Mutations in a nanobody designed against SufA

Target, protein SufA from Enterobacterales: MPLEKSTTLPSDGAIWKGVTLTNRAAEYIQHLAARDPNIKGLQIDVKPSGCAGLSYSMNLVTTKSQDDLSFSHHGACVFVPLHAMPYIDGTEVDYVYVGLNQIFKFNNPRAQHACGCGESFGVE

Starting nanobody, numbered sequentially: QVQLVESGGGLVQAGASLRLSCAASGSIDDDDIVLIGWYRQAPGKQRELVAAIIPIQRRTNYADSVKGRFTISRDRAKNMVYLQMNSLKPEDTAVYYCNFILYPDGSFTNSWGQGTQVTVSS

In silico complex, binder last:
Amino acid sequence: MPLEKSTTLPSDGAIWKGVTLTNRAAEYIQHLAARDPNIKGLQIDVKPSGCAGLSYSMNLVTTKSQDDLSFSHHGACVFVPLHAMPYIDGTEVDYVYVGLNQIFKFNNPRAQHACGCGESFGVE
Amino acid sequence: QVQLVESGGGLVQAGASLRLSCAASGSIDDDDIVLIGWYRQAPGKQRELVAAIIPIQRRTNYADSVKGRFTISRDRAKNMVYLQMNSLKPEDTAVYYCNFILYPDGSFTNSWGQGTQVTVSS
Repeated sequence: MPLEKSTTLPSDGAIWKGVTLTNRAAEYIQHLAARDPNIKGLQIDVKPSGCAGLSYSMNLVTTKSQDDLSFSHHGACVFVPLHAMPYIDGTEVDYVYVGLNQIFKFNNPRAQHACGCGESFGVE
Repeated sequence: QVQLVESGGGLVQAGASLRLSCAASGSIDDDDIVLIGWYRQAPGKQRELVAAIIPIQRRTNYADSVKGRFTISRDRAKNMVYLQMNSLKPEDTAVYYCNFILYPDGSFTNSWGQGTQVTVSS
């Protein structure tokens, strides 16, 4: 859902629901991007995992890859490779405390279970 | 390593039907298929997904603009993917691309065809 229109409008009837960000996640992404004006946003991908099948992969990127979808929320931009969309479409990305640490949390409606490490998931 | 060739495009009047075909060459294990899709791109616009088979979701998905008019299907024995397009409208004018995403060996592969032009005159 590119930004020629309001970034807050829901995408009725698009094939993809998209990936959303909480205010906390968006603020932290902006904080990371502020370090380098060439950073365009956060890419979220999936990769193989031995625990539950897939894990999330995150990188700050300076360019959008040709096949990436882009999602903007609260002033931050997230890119998702097309191949990852079947697995993570509809995910809300949050940034939360776990004890004294802060981590990204992926609220993924397609995740059936998570490994004990919390970084892997399976889908059905 | 999968090669895709689209065919079946052409010039038609509004209200007509077309059936697009996508011939996939190479060995495809159905268990490796992440997504089979038809995309379209009109001049000056971004490429958009209009129909998809998504095996892990056990469903087909359609863009609202084509729902009820377009049907994606696959003939596994022939390695063919089809897009049946009924009740065509001028806004369906675009180059249509076939897309396969596979996950055979722990890495994703993303294959695109060359595209086939569909032009719908009013």

All structures and outcomes below were computed with a structural model and, although plausible, have not been verified by measurement.

1. The first candidate changed I to K at position 56, I to T at position 101 and G to S at position 106. In the starting nanobody, the initial baseline, I56 lay against target P86 and Y87, I101 met target L82 and H83, and G106 grazed target P48. The candidate came out far behind in the prediction. It could not be placed reliably, possibly because two hydrophobic contact residues had become polar.

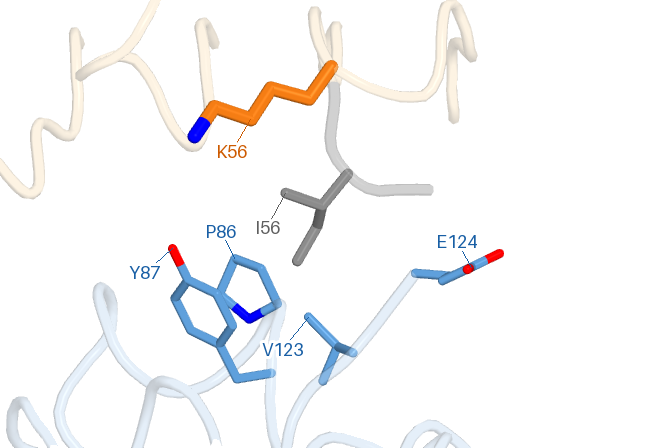
I to K at position 56, overlaid on the baseline pose near target P86 and Y87, with the old side chain gray, the new one orange and target residues blue. The close-ups each come from a single predicted structure, whose polar contacts are dashed; the discussion ignores those that don't recur across predictions.

2. Two CDR3 mutations followed, Y to F at position 103 and G to F at position 106. Y103 had touched target L54, and G106 had grazed target P48. The prediction put this candidate about level with the baseline, which was retained. F103 kept L54, both phenylalanines reached P48, and binder E48 met target S11, but the added contacts brought no clear benefit.

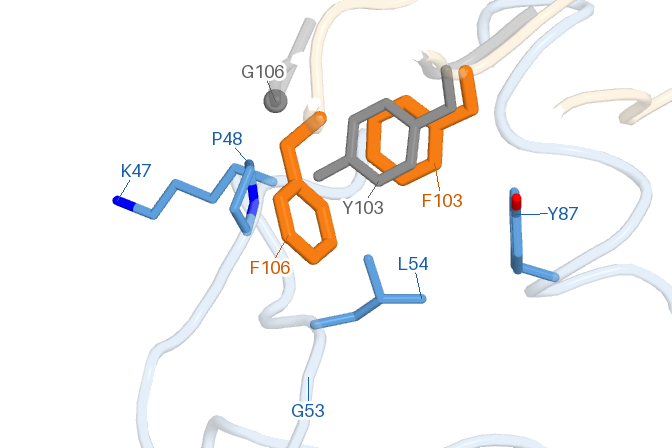
Y to F at position 103 and G to F at position 106, near target P48 and L54.

3. A single mutation, Q to Y at position 57, replaced a CDR2 residue resting against target R110. It came out behind in the prediction. No dependable binding geometry emerged, and the site may suit a slender, flexible amide better than a ring.

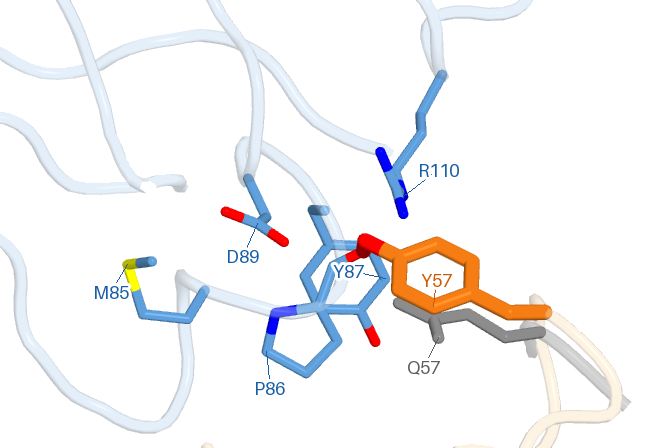
Q to Y at position 57, near target P86, D89 and R110.

4. This candidate combined N to V at position 61, Y to R at position 103 and G to E at position 106. The old residues had touched target I15, L54 and, faintly, P48, respectively. It came out ahead in the prediction and became the baseline. V61 kept I15, R103 spanned P48 and L54, E106 stayed peripheral, and binder F108 gained P48. Valine may have matched the nonpolar I15 better than asparagine, although no mutation was tested separately.

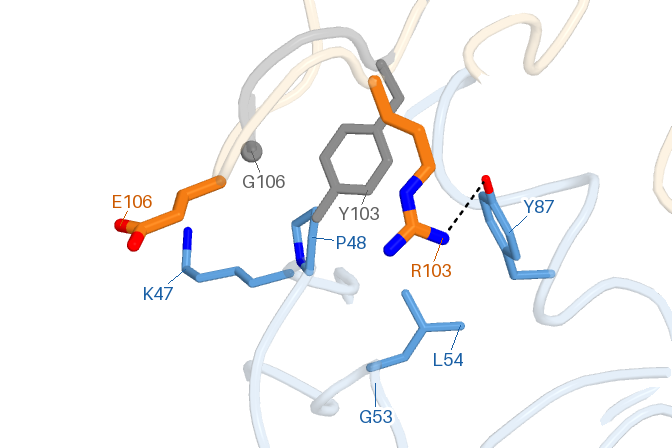
Y to R at position 103 and G to E at position 106, near target P48 and L54.

5. V to A at position 34, in CDR1, was paired with I to L at position 101. V34 had sat against target P86 and Y87, and I101 against target L82 and H83. The pair fell far behind in the prediction. The model found no trustworthy placement, suggesting that this helical stretch of the target needed the bulk or shape of one or both original side chains.

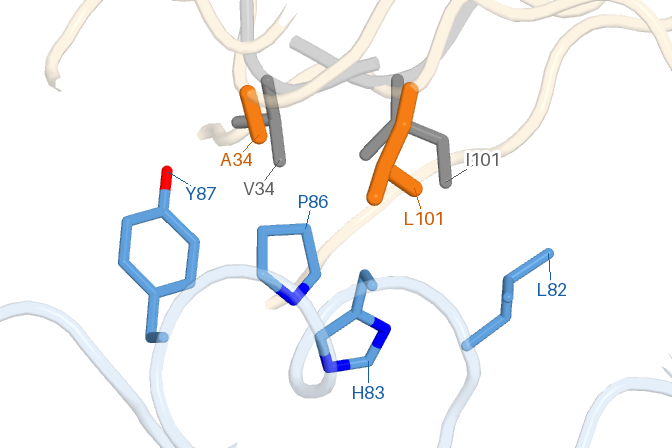
V to A at position 34 and I to L at position 101, near target L82, H83, P86 and Y87.

6. CDR2 received I to A at position 56, Q to Y at position 57 and R to G at position 58. In the baseline, I56 touched target P86, Y87 and V123, Q57 hydrogen-bonded to the P86 backbone and met target R110, and R58 had no consistent partner. The candidate came out behind. Y57 touched P86 and hydrogen-bonded to R110, but the backbone bond was gone and A56 only brushed Y87. These losses may have outweighed the new bond.

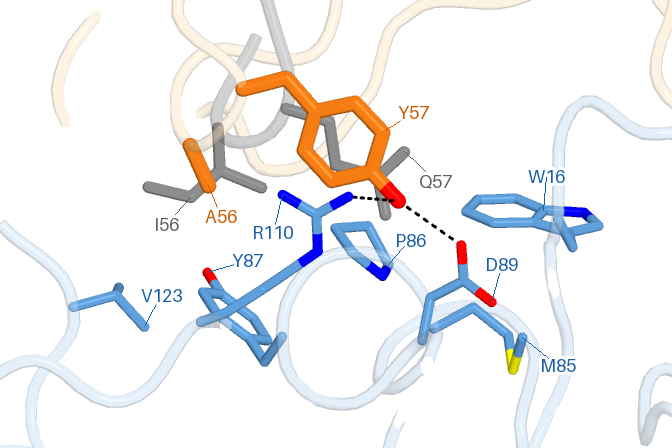
Q to Y at position 57 and I to A at position 56, near target P86, Y87, R110 and V123.

7. The mutations were I to L at position 101, E to V at position 106 and F to N at position 108. I101 had contacted target L82 and H83, E106 had skimmed target P48, and F108 had nestled among target V46, P48, H83 and Y87. The prediction left this candidate far behind. Its position on SufA was uncertain. Replacing a ring with a small amide in a largely hydrophobic patch was a plausible cause, though not an isolated one.

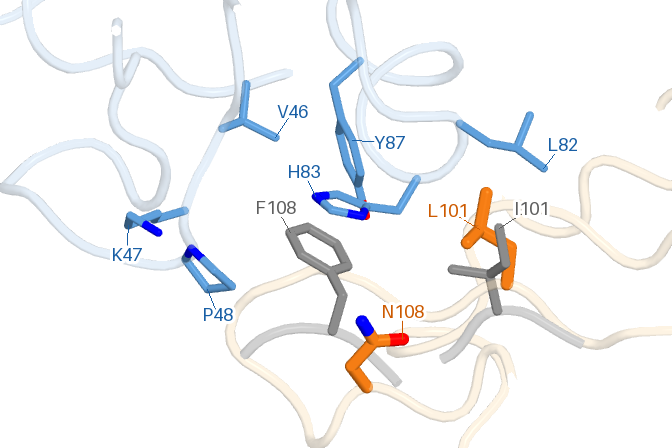
F to N at position 108 and I to L at position 101, overlaid on the baseline pose near target V46, L82, H83 and Y87.

8. I to L at position 56 accompanied R to Q at position 59. I56 had touched target P86, Y87 and V123, while R59 only just reached target I15. This candidate came out behind in the prediction. L56 traded P86 for target E124, Q59 made no lasting contact, and binder W112 gained a hydrogen bond to target D67. Leucine's different branching may have fitted P86 less well, or the arginine may have mattered.

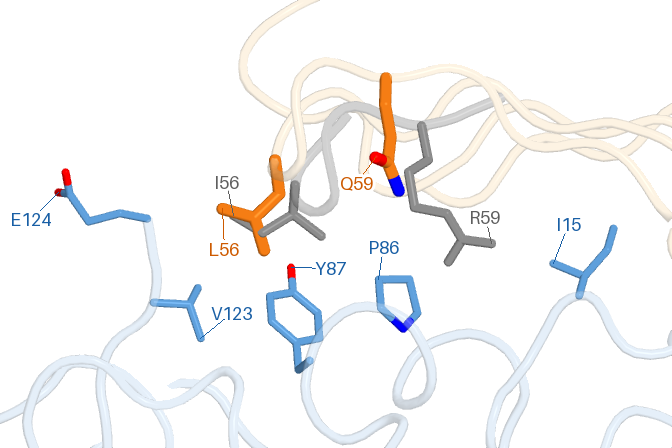
I to L at position 56 and R to Q at position 59, near target I15, P86, V123 and E124.

9. Next came R to P at position 59 and F to I at position 108. R59 had brushed target I15, and F108 had contacted target V46, P48, H83 and Y87. The result was far behind the baseline. No reliable complex was predicted. Isoleucine may have failed to fill the ring's space, or proline may have distorted the CDR2 backbone.

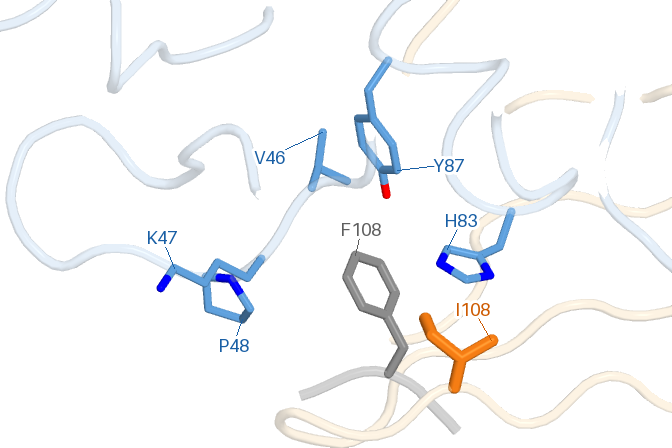
F to I at position 108, near target V46, P48, H83 and Y87.

10. Q to Y at position 57 was combined with V to I at position 61. Q57 had engaged the target's P86 backbone and R110, and V61 had touched target I15. In the prediction, the candidate came out behind. Y57 preserved both interactions and I61 added target W16, so the contacts did not explain the result. Tyrosine at 57 had, however, now trailed in three different settings.

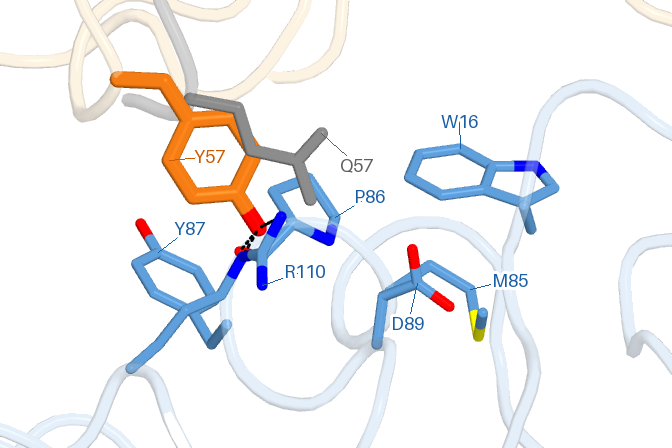
Q to Y at position 57, near target W16, P86 and R110.

11. This candidate carried R to K at position 58, I to L at position 101 and S to T at position 107. R58 had lacked a stable partner, I101 had touched target L82 and H83, and S107 had grazed target P48. It came out behind. K58 and T107 made only marginal contacts, L101 lost L82, and binder N110 lost its hydrogen bond to target D67. Every candidate with L101 had trailed, hinting that isoleucine's shape mattered, although leucine was never tried alone.

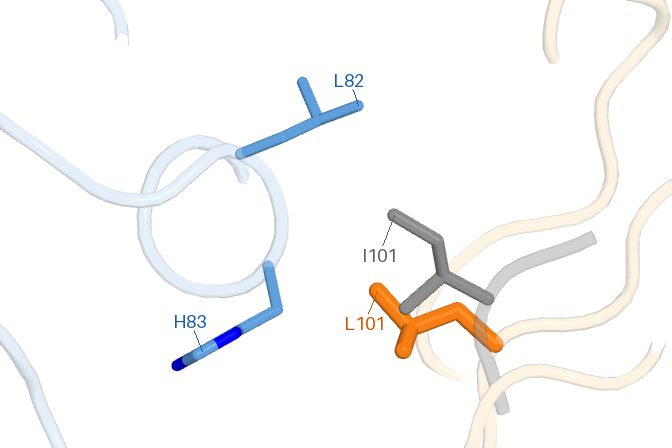
I to L at position 101, near target L82 and H83.

12. E to F at position 106 replaced a residue in glancing contact with target P48. The candidate came out about even in the prediction, and the baseline stood. F106 lay against target P48 and L54, but binder F108 lost P48 and binder Y39 lost target L82. The gains and losses may have cancelled.

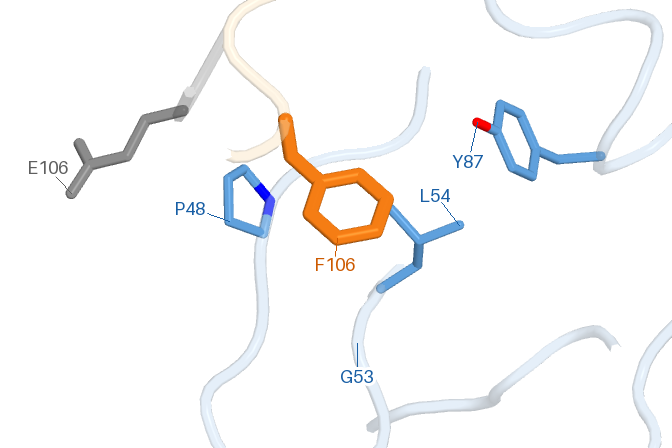
E to F at position 106, with the baseline overlaid on the new pose near target P48 and L54.

13. V to G at position 61 was paired with R to F at position 103. V61 had touched target I15, and R103 target P48 and L54. The pair came out ahead in the prediction and was carried forward as the baseline. G61 only skimmed I15, F103 kept both partners, and the nanobody shifted. Binder R47 and R59 formed salt bridges with target D67 and D89, respectively, while binder F108 lost P48 and binder N110 lost its bond to D67. Removing the side chain at 61 may have allowed the shift that paired these charges.

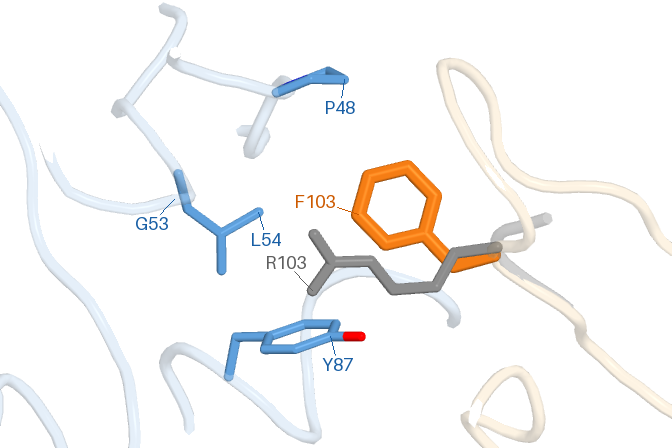
R to F at position 103, near target P48 and L54.

14. The mutations were I to F at position 54, G to L at position 61 and F to A at position 103. I54 had rested on target W16 and P86, G61 had skimmed target I15, and F103 had met target P48 and L54. The prediction placed this candidate far behind. It had no well-defined binding geometry, perhaps because of crowding at 54 or 61, or lost packing at 103.

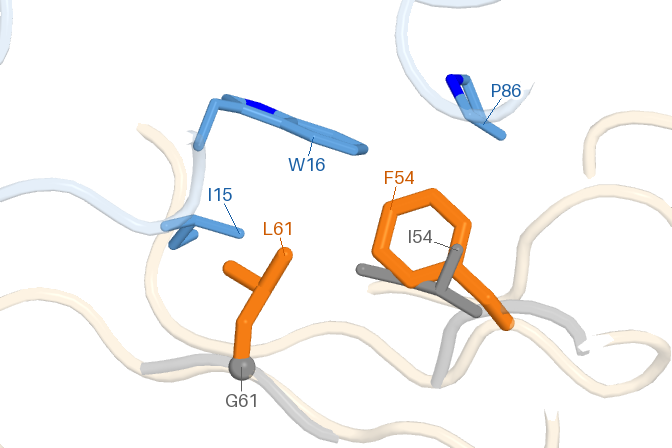
I to F at position 54 and G to L at position 61, overlaid on the baseline pose near target I15, W16 and P86.

15. E to F at position 106 was tried on the baseline containing G61 and F103, where E106 still only grazed target P48. It came out ahead in the prediction and was kept. F106 settled among target V46, P48, H83 and Y87, the patch earlier occupied by binder F108, which left V46 and met target D67. Binder I56 lost Y87, and binder F103 lost target L54. The shifted pose probably gave the new ring access to a site it had not reached in candidate 12.

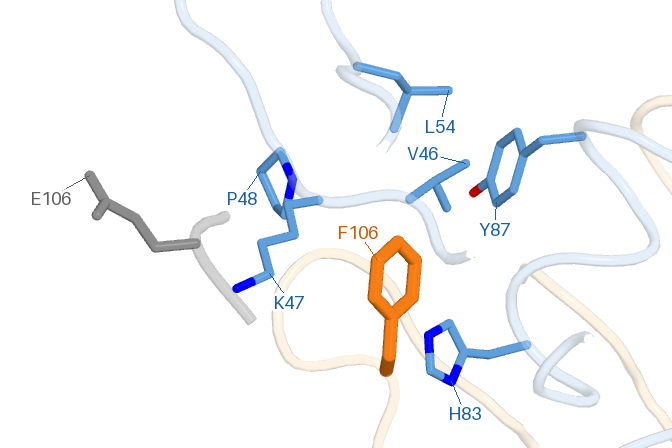
E to F at position 106, with the preceding baseline overlaid on the new pose near target V46, P48, H83 and Y87.

Candidate 15 was the best overall and came out far ahead of the start in the prediction, with a confidently modelled interface. Its sequence was: QVQLVESGGGLVQAGASLRLSCAASGSIDDDDIVLIGWYRQAPGKQRELVAAIIPIQRRTGYADSVKGRFTISRDRAKNMVYLQMNSLKPEDTAVYYCNFILFPDFSFTNSWGQGTQVTVSS

Its net mutations were N to G at position 61, Y to F at position 103 and G to F at position 106. Candidate 2 had carried both phenylalanines with N61 and had only matched the start, so the predicted advantage of this combination depended on the change at 61.

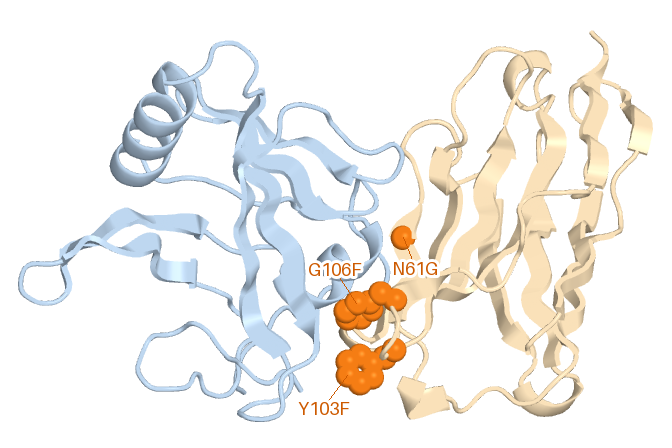
The final complex, with SufA pale blue, the nanobody pale orange and side chains that differ from the start as orange spheres.

Overall, the predictions favored a binder that covered target W16, L82, H83, P86 and Y87 with branched hydrophobic side chains, supplied by V34, L35, I54, I56 and I101. They favored an aromatic ring, from position 106 or 108, in the target patch around V46, H83 and Y87, and the best arrangement joined F103 and F106 with glycine at 61. Polar contacts completed the modelled interface: binder Q57 hydrogen-bonded to the target's P86 backbone and R110, and binder R47 and R59 paired with target D67 and D89. The predictions disfavored tyrosine at 57. On evidence from combined mutations only, they also argued against shrinking or reshaping the aliphatic contacts, making them polar, replacing R59, or leaving the V46 patch without a ring.